Tuning a nanobody against a MarR family regulator

A lone histidine on a loop stands out in the otherwise helical site considered here, on a MarR family transcriptional regulator from Actinomycetes. The binder was a nanobody (VHH), and each step mutated the incumbent, meaning the best design so far. No affinity was measured, and all structures and outcomes are computed predictions.

Target sequence: MNGDAPTSLAVRLRQAEAAIRGRLLPVLVEHGLSMEHWRIVAVVDDHPGIGMSSVAAAAVVPAATLTRHMDKLVELGLVVRHVDPADRRRVVVALSPRGRDLAALLRAEERLAAHPAALEVTGADTHLQVTG

Starting nanobody: QVQLVESGGGLVQAGGSLRLSCAASGAYSSLAVMTWFRQAPGKEREFVAAVNVRSGSSTYLPSVKGRFTISRDNAKNTVYLQMSSLKPEDTAVYYCGGLSYRSSIFSKSYDYWGQGTQVTVSS

Folding the sequences together gives this model.
């Protein structure tokens, strides 16, 4: 049989997620963080000044737990949170400089998980295609 | 803007060793991943090894794991590929590629490329 050429997108996505989790989790544990914390950090990194009400859906995190996760990220000095001066009911968030540094580290780990060697573990017969 | 320059290639007998260098100039701090690729005549360009320039974490093509080591020296903005137990099958032009922090993980294109350095392994 000529390698496993996955026919299911759902299977490939699950395998890719498992590979990413496997590479990220040791770094996250070292910093006292979960995958949910990383998803929140990544969303805030992509959208500085995002409102708290939007973060849970964007990061795919249960809304009931968002405040607790965000409180920890602020306590660790990774996220800055403040009331929007234009709308006092709106709380907005951004990464601190330390938060941006951690995000860069974790994004680089995600790219290593997406390389053919890592994808070979999760997606079977994957080959890197590069263009210069 | 980052410029990548490879060096250290050459002719070596089977079983020998070489160390390739990829020196980066410009905005090195914007890079997240640096990667070695190789291309033998008549073949497609092939991934060899990659390193997270911030953490030093690495990954390898299975056929070179245990023989090749990728590393970085951030004080010199340089990534190395230490190659040992070289085989004639390792003969190729070796290229260094760089991915920036903000590049999409779904893209298979690298942001920066070097010009390549020839490695020839004789039997």
């Amino acid at each position: 049989m000529n390698g496993d050429a996955p026919t299911s997108l759902a299977v490939r996505l699950r395998q890719a997620e498992a590979a990413i989790r496997g590479r990220l989790l040791p770094v996250l544990v070292e910093h006292g963080l979960s995958m949910e914390h990383w998803r929140i950090v990544a969303v805030v990194d992509d959208h500085p000044g995002i409102g708290m009400s939007s973060v849970a859906a964007a990061a795919v995190v249960p809304a009931a737990t968002l405040t607790r996760h965000m409180d920890k990220l602020v306590e660790l000095g990774l996220v800055v949170r403040h009331v929007d001066p234009a709308d006092r009911r709106r709380v907005v968030v951004a990464l601190s400089p330390r938060g941006r540094d951690l995000a860069a580290l974790l994004r680089a780990e995600e790219r290593l998980a997406a390389h053919p060697a890592a994808l070979e573990v999760t997606g079977a017969d994957t080959h890197l295609q590069v263009t210069g | 803007q980052v410029q990548l320059v490879e060096s250290g290639g050459g002719l070596v007998q089977a079983g020998g060793s070489l160390r390739l260098s990829c020196a980066a100039s410009g905005a090195y701090s914007s890079l997240a991943v640096m990667t070695w690729f190789r291309q033998a005549p008549g073949k497609e360009r092939e991934f060899v090894a990659a390193v997270n320039v911030r953490s030093g974490s690495s990954t390898y093509l299975p056929s070179v794991k245990g023989r090749f080591t990728i590393s970085r020296d951030n004080a010199k903005n340089t990534v190395y590929l230490q190659m040992s137990s070289l085989k004639p099958e390792d003969t190729a032009v070796y290229y260094c590629g760089g991915l920036s922090y903000r590049s999409s993980i779904f893209s298979k294109s690298y942001d920066y490329w070097g010009q390549g350095t020839q490695v020839t392994v004789s039997s």

Residues are numbered sequentially along each chain, not by an antibody scheme.

Step 1. Relative to the starting design, Ser57Leu in CDR2 made the predicted interaction weaker. Neither version could be placed reliably on the target, so no contact explained the cost of trading a small hydroxyl for a hydrophobic branch.

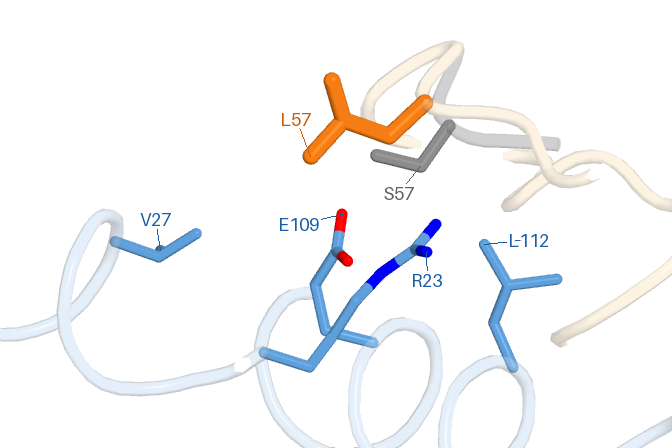
Ser57Leu with target Arg23, Val27, Glu109 and Leu112, showing the old side chain in gray, the new one in orange and target residues in blue. Throughout, dashed lines are the polar contacts of just the one model drawn; the discussion ignores those that don't recur across predictions.

Step 2. Next came Ser58Thr+Ser104Tyr+Tyr110Ser, and the result was predicted to be a looser binder than the incumbent. It added a methyl group in CDR2, while CDR3 gained an aromatic ring at one position and lost one at another. The binding mode stayed uncertain, and no single mutation could be blamed.

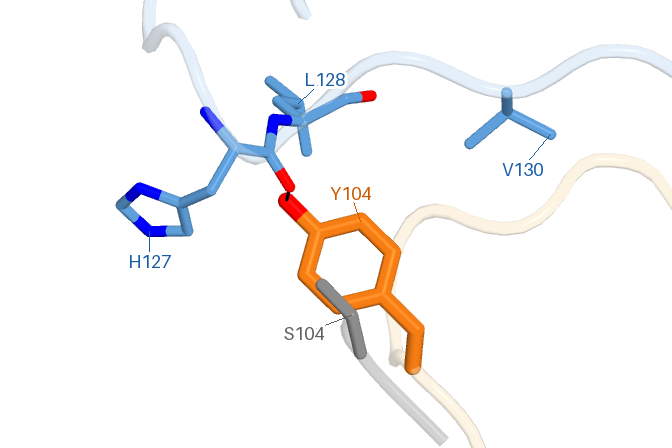
Ser104Tyr with target His127, Leu128 and Val130.

Step 3. When Arg102Gly was introduced, the computed verdict was impairment. CDR3 lost a long, positive side chain and gained backbone freedom. Either might have mattered, but there was no trustworthy complex to check.

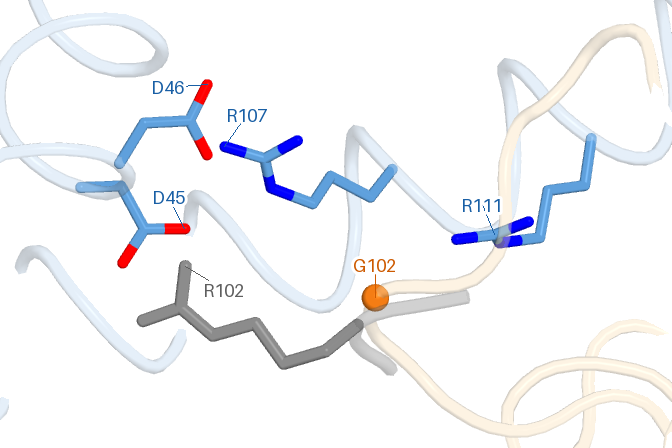
Arg102Gly with target Asp45, Asp46, Arg107 and Arg111.

Step 4. Ser100Phe, set against the incumbent, came out worse in the prediction. A bulky ring replaced a small polar group in CDR3, and the nanobody still had no settled position on the target.

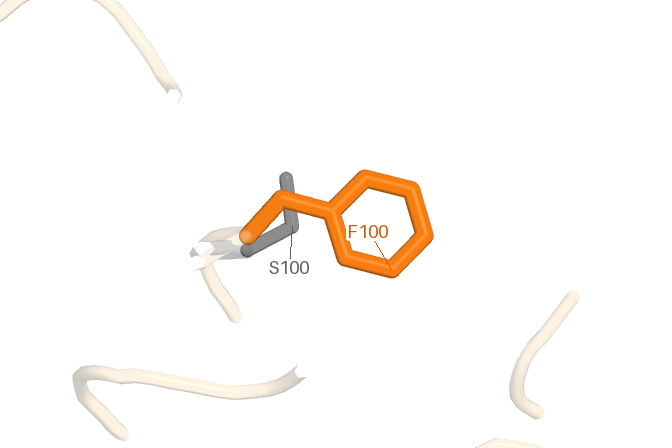
Ser100Phe, with the old binder laid onto the new pose and no target residue close enough to draw.

Step 5. Lys108Arg probably impaired binding, going by the prediction. This CDR3 mutation kept the positive charge but spread it over a larger, flat group. No dependable contacts were available to explain the result, and the starting design remained the incumbent.

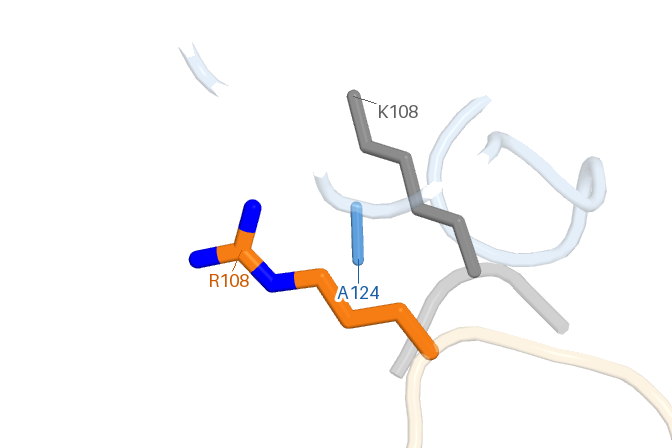
Lys108Arg with target Ala124, the old binder laid onto the new pose.

Step 6. The predicted effect of Ser55His, judged against the incumbent, was an improvement. The nanobody now took up a well-defined position, with this CDR2 histidine resting against target Val27 and Leu105. Its ring plausibly covered a hydrophobic surface that serine was too short to reach. His55 was carried forward.

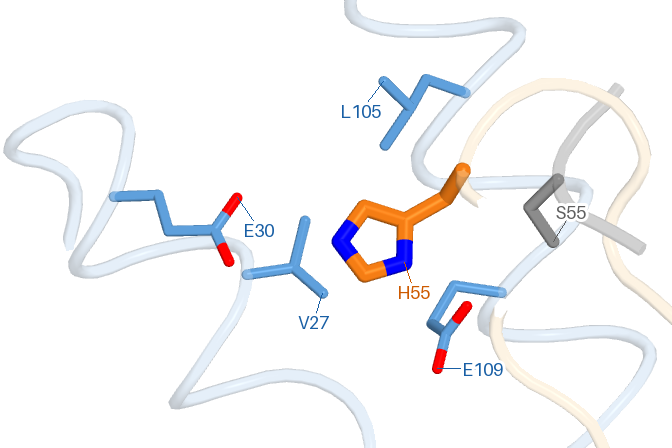
Ser55His with target Val27, Glu30, Leu105 and Glu109.

Step 7. Relative to the new incumbent, Arg54Leu made the modelled interaction stronger. Both side chains lay against target Ala104 and Leu105, so this CDR2 position kept its partners. Leucine likely suited those nonpolar residues better because it offered a hydrocarbon surface with no charge to accommodate and less flexibility to lose. Leu54 was kept.

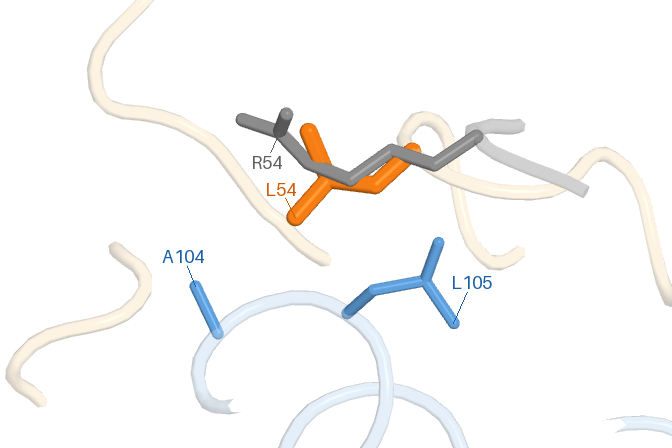
Arg54Leu with target Ala104 and Leu105.

Step 8. The candidate was Ser57Tyr+Ser107Asp+Tyr110Asn, and it was predicted to bind far more loosely than the incumbent. Beforehand, binder Ser57 had hydrogen-bonded to target Glu109. In CDR3, the backbone of Ser107 had bonded to target Arg111, and Tyr110 had both packed against and hydrogen-bonded to target His115. Afterwards, no reliable complex emerged. Crowding at position 57 or loss of the ring at 110 could have been responsible, but the mutations were not tested separately.

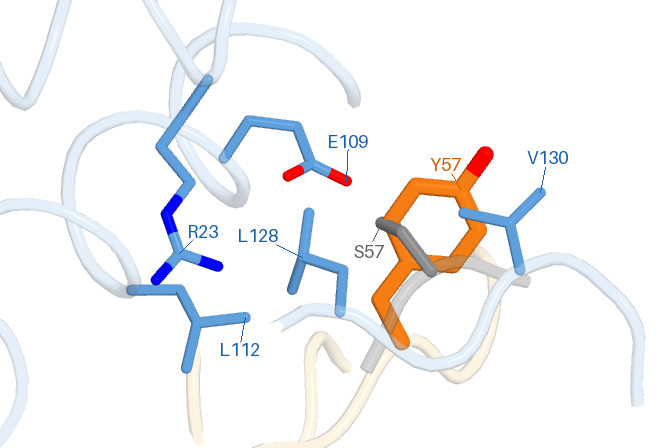
Ser57Tyr with target Arg23, Glu109, Leu112, Leu128 and Val130.

Step 9. With Phe106Glu introduced, the verdict for predicted binding was essentially no change. The CDR3 phenylalanine had only grazed target Arg111, and glutamate found no lasting partner, despite carrying the opposite charge to that arginine. Backbone hydrogen bonds to Arg111 disappeared from binder Ile105 and Ser107 and appeared at Ser103, suggesting that the loop could hold it in alternative ways. The incumbent stayed.

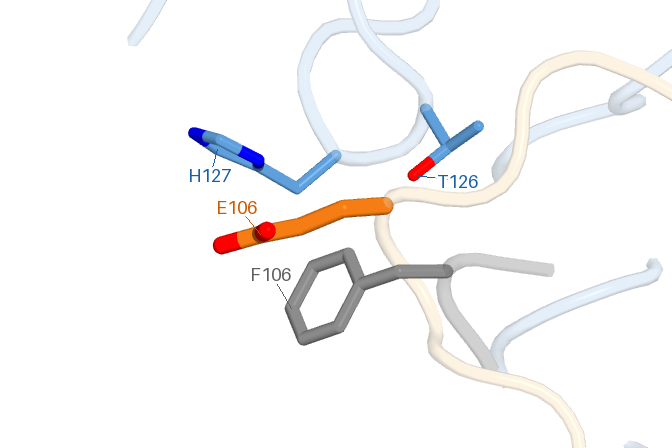
Phe106Glu with target Thr126 and His127.

Step 10. Ile105Ala versus the incumbent was computed as roughly equivalent. The CDR3 isoleucine had leaned on target Arg111 and bonded to it through the backbone, whereas alanine just brushed it and the nanobody shifted. Those contacts were apparently dispensable, or the shift compensated. Ile105 was retained.

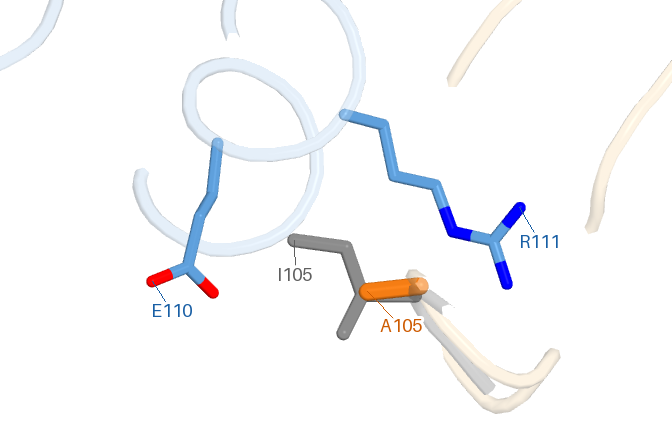
Ile105Ala with target Glu110 and Arg111.

Step 11. Leu54Lys+His55Ser+Leu99Gly probably impaired binding, and by a large predicted margin. In the incumbent, Leu54 had covered target Ala104 and Leu105, while His55 had packed against target Val27 and Leu105 and hydrogen-bonded to Glu30. Leu99 in CDR3 had rested on target Arg111. The mutant could no longer be placed with confidence. Restoring a charge at 54 and serine at 55 likely undid the gains of steps 6 and 7, though the share due to Leu99Gly was unknown.

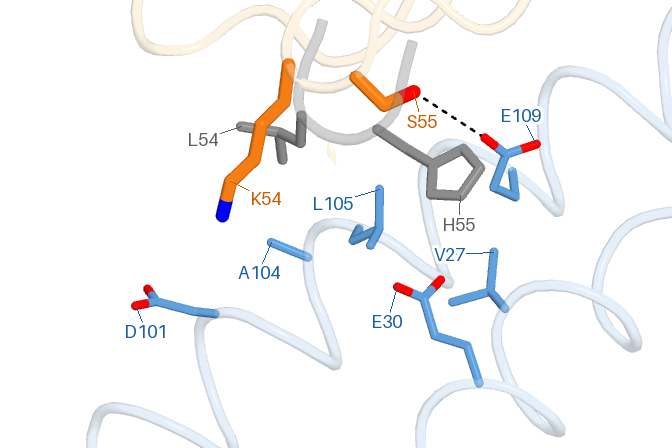
His55Ser and Leu54Lys with target Val27, Glu30, Ala104 and Leu105 among the residues drawn.

Step 12. The effect of Ala32Gly+Ser58Gln+Tyr101Pro on computed binding was an improvement over the incumbent. The mutated positions kept their contacts: 32 in CDR1 skimmed target Ala108, the backbone of 58 bonded to target Arg23, and 101 in CDR3 sat against target Ala104. The nanobody shifted, however, and its Arg102 gained a salt bridge to target Asp45 and a hydrogen bond to the backbone of target Arg100, while approaching the like charge of target Arg107. Target Arg111 lost its packing with binder Val33 and its backbone bonds from Ile105 and Ser107. Proline may have shaped the loop to present the neighbouring arginine, but no variant isolated it. All three mutations were carried forward.

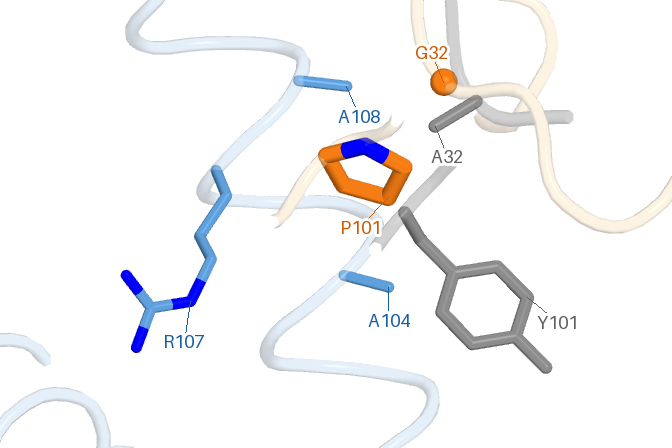
Tyr101Pro and Ala32Gly with target Ala104, Arg107 and Ala108.

Step 13. Relative to that incumbent, Leu54Ile+Ser104Ile+Lys108Asn made the predicted interaction weaker. Binder Ile54 still met target Ala104 and Leu105, and binder Ile104 kept the backbone bond to target Arg111. Asn108 lost the lysine's faint contact with target Glu120. As the nanobody moved, its Val33 and Ser107 regained their contacts with Arg111, and Ser103 lost its bond. These exchanges did not clearly explain the decline.

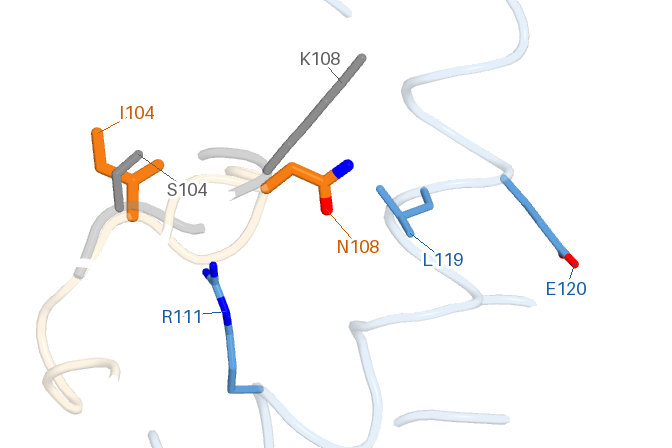
Lys108Asn and Ser104Ile with target Arg111, Leu119 and Glu120.

Step 14. Arg102Asn was evaluated alone and gave a looser predicted binder than the incumbent. The salt bridge to target Asp45 and the bond to the target Arg100 backbone were lost, leaving asparagine in only glancing contact with target Arg107. Renewed packing of binder Val33 on target Arg111 did not make up the difference. Arginine's reach and charge apparently outweighed any repulsion from target Arg100 and Arg107. Glycine had also fared worse here in step 3, although the contacts were unknown then.

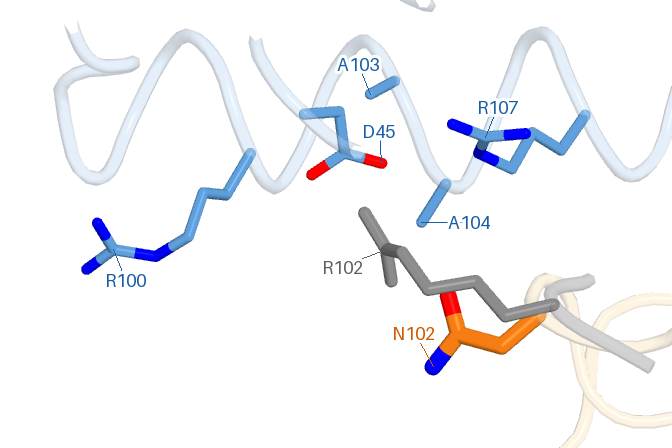
Arg102Asn with target Asp45, Arg100, Ala103, Ala104 and Arg107.

Step 15. When Val51Ala+Leu54Val+Ser57Ile was introduced, the predicted verdict was severe impairment. In CDR2, Val51 had lightly touched target Leu112, Leu54 had covered target Ala104 and Leu105, and Ser57 had bonded to target Glu109. The mutant had no well-defined binding mode. As in step 8, a bulky residue had replaced Ser57, which cast suspicion on that change, but the shorter side chains at 51 and 54 could also have contributed.

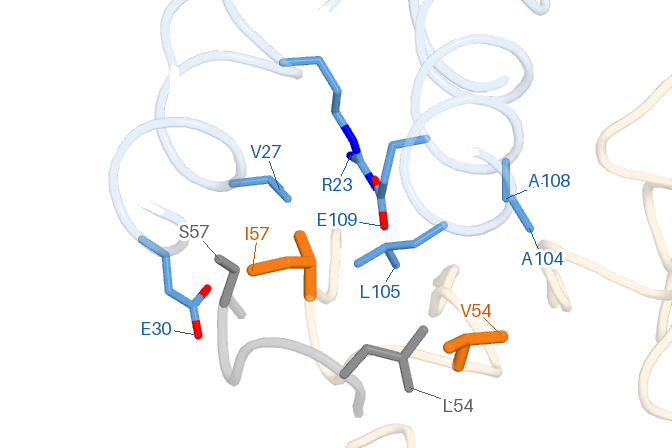
Ser57Ile and Leu54Val with target Arg23, Ala104, Leu105 and Glu109 among the residues drawn.

The best design overall came from step 12 and carried Ala32Gly+Arg54Leu+Ser55His+Ser58Gln+Tyr101Pro. It was predicted to bind far better than the start, with a confidently modelled interface.

Final nanobody: QVQLVESGGGLVQAGGSLRLSCAASGAYSSLGVMTWFRQAPGKEREFVAAVNVLHGSQTYLPSVKGRFTISRDNAKNTVYLQMSSLKPEDTAVYYCGGLSPRSSIFSKSYDYWGQGTQVTVSS

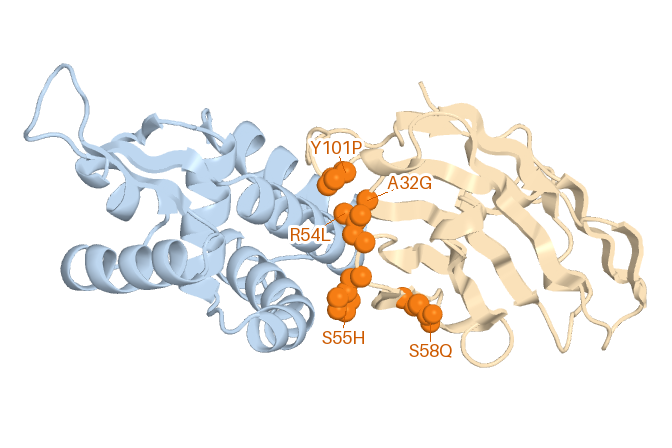
The whole final complex, with the target in pale blue, the binder in pale orange and the side chains that differ from the start as orange spheres.

For this target, the predictions favored a CDR2 that paired hydrophobic packing with hydrogen bonds to nearby glutamates. That meant leucine at 54 against target Ala104 and Leu105, histidine at 55 against target Val27, Leu105 and Glu30, and compact polar residues at 52 and 57 for target Glu109. In CDR3, they favored a long, positive side chain at 102 that could reach target Asp45. Target Arg111 was held by binder Leu99, Ile105 and the loop backbone, with alanine tolerated at 105 and glutamate at 106. Binder Val33 on target Ala108 and Leu112, and framework Phe47 on target His115, added packing, although like Asn52 they were never varied.

The predictions argued against arginine at 54, serine at 55 and a short, neutral residue at 102. More tentatively, since these came only in combinations, they also disfavored bulk at 57 and beta-branched residues at 54.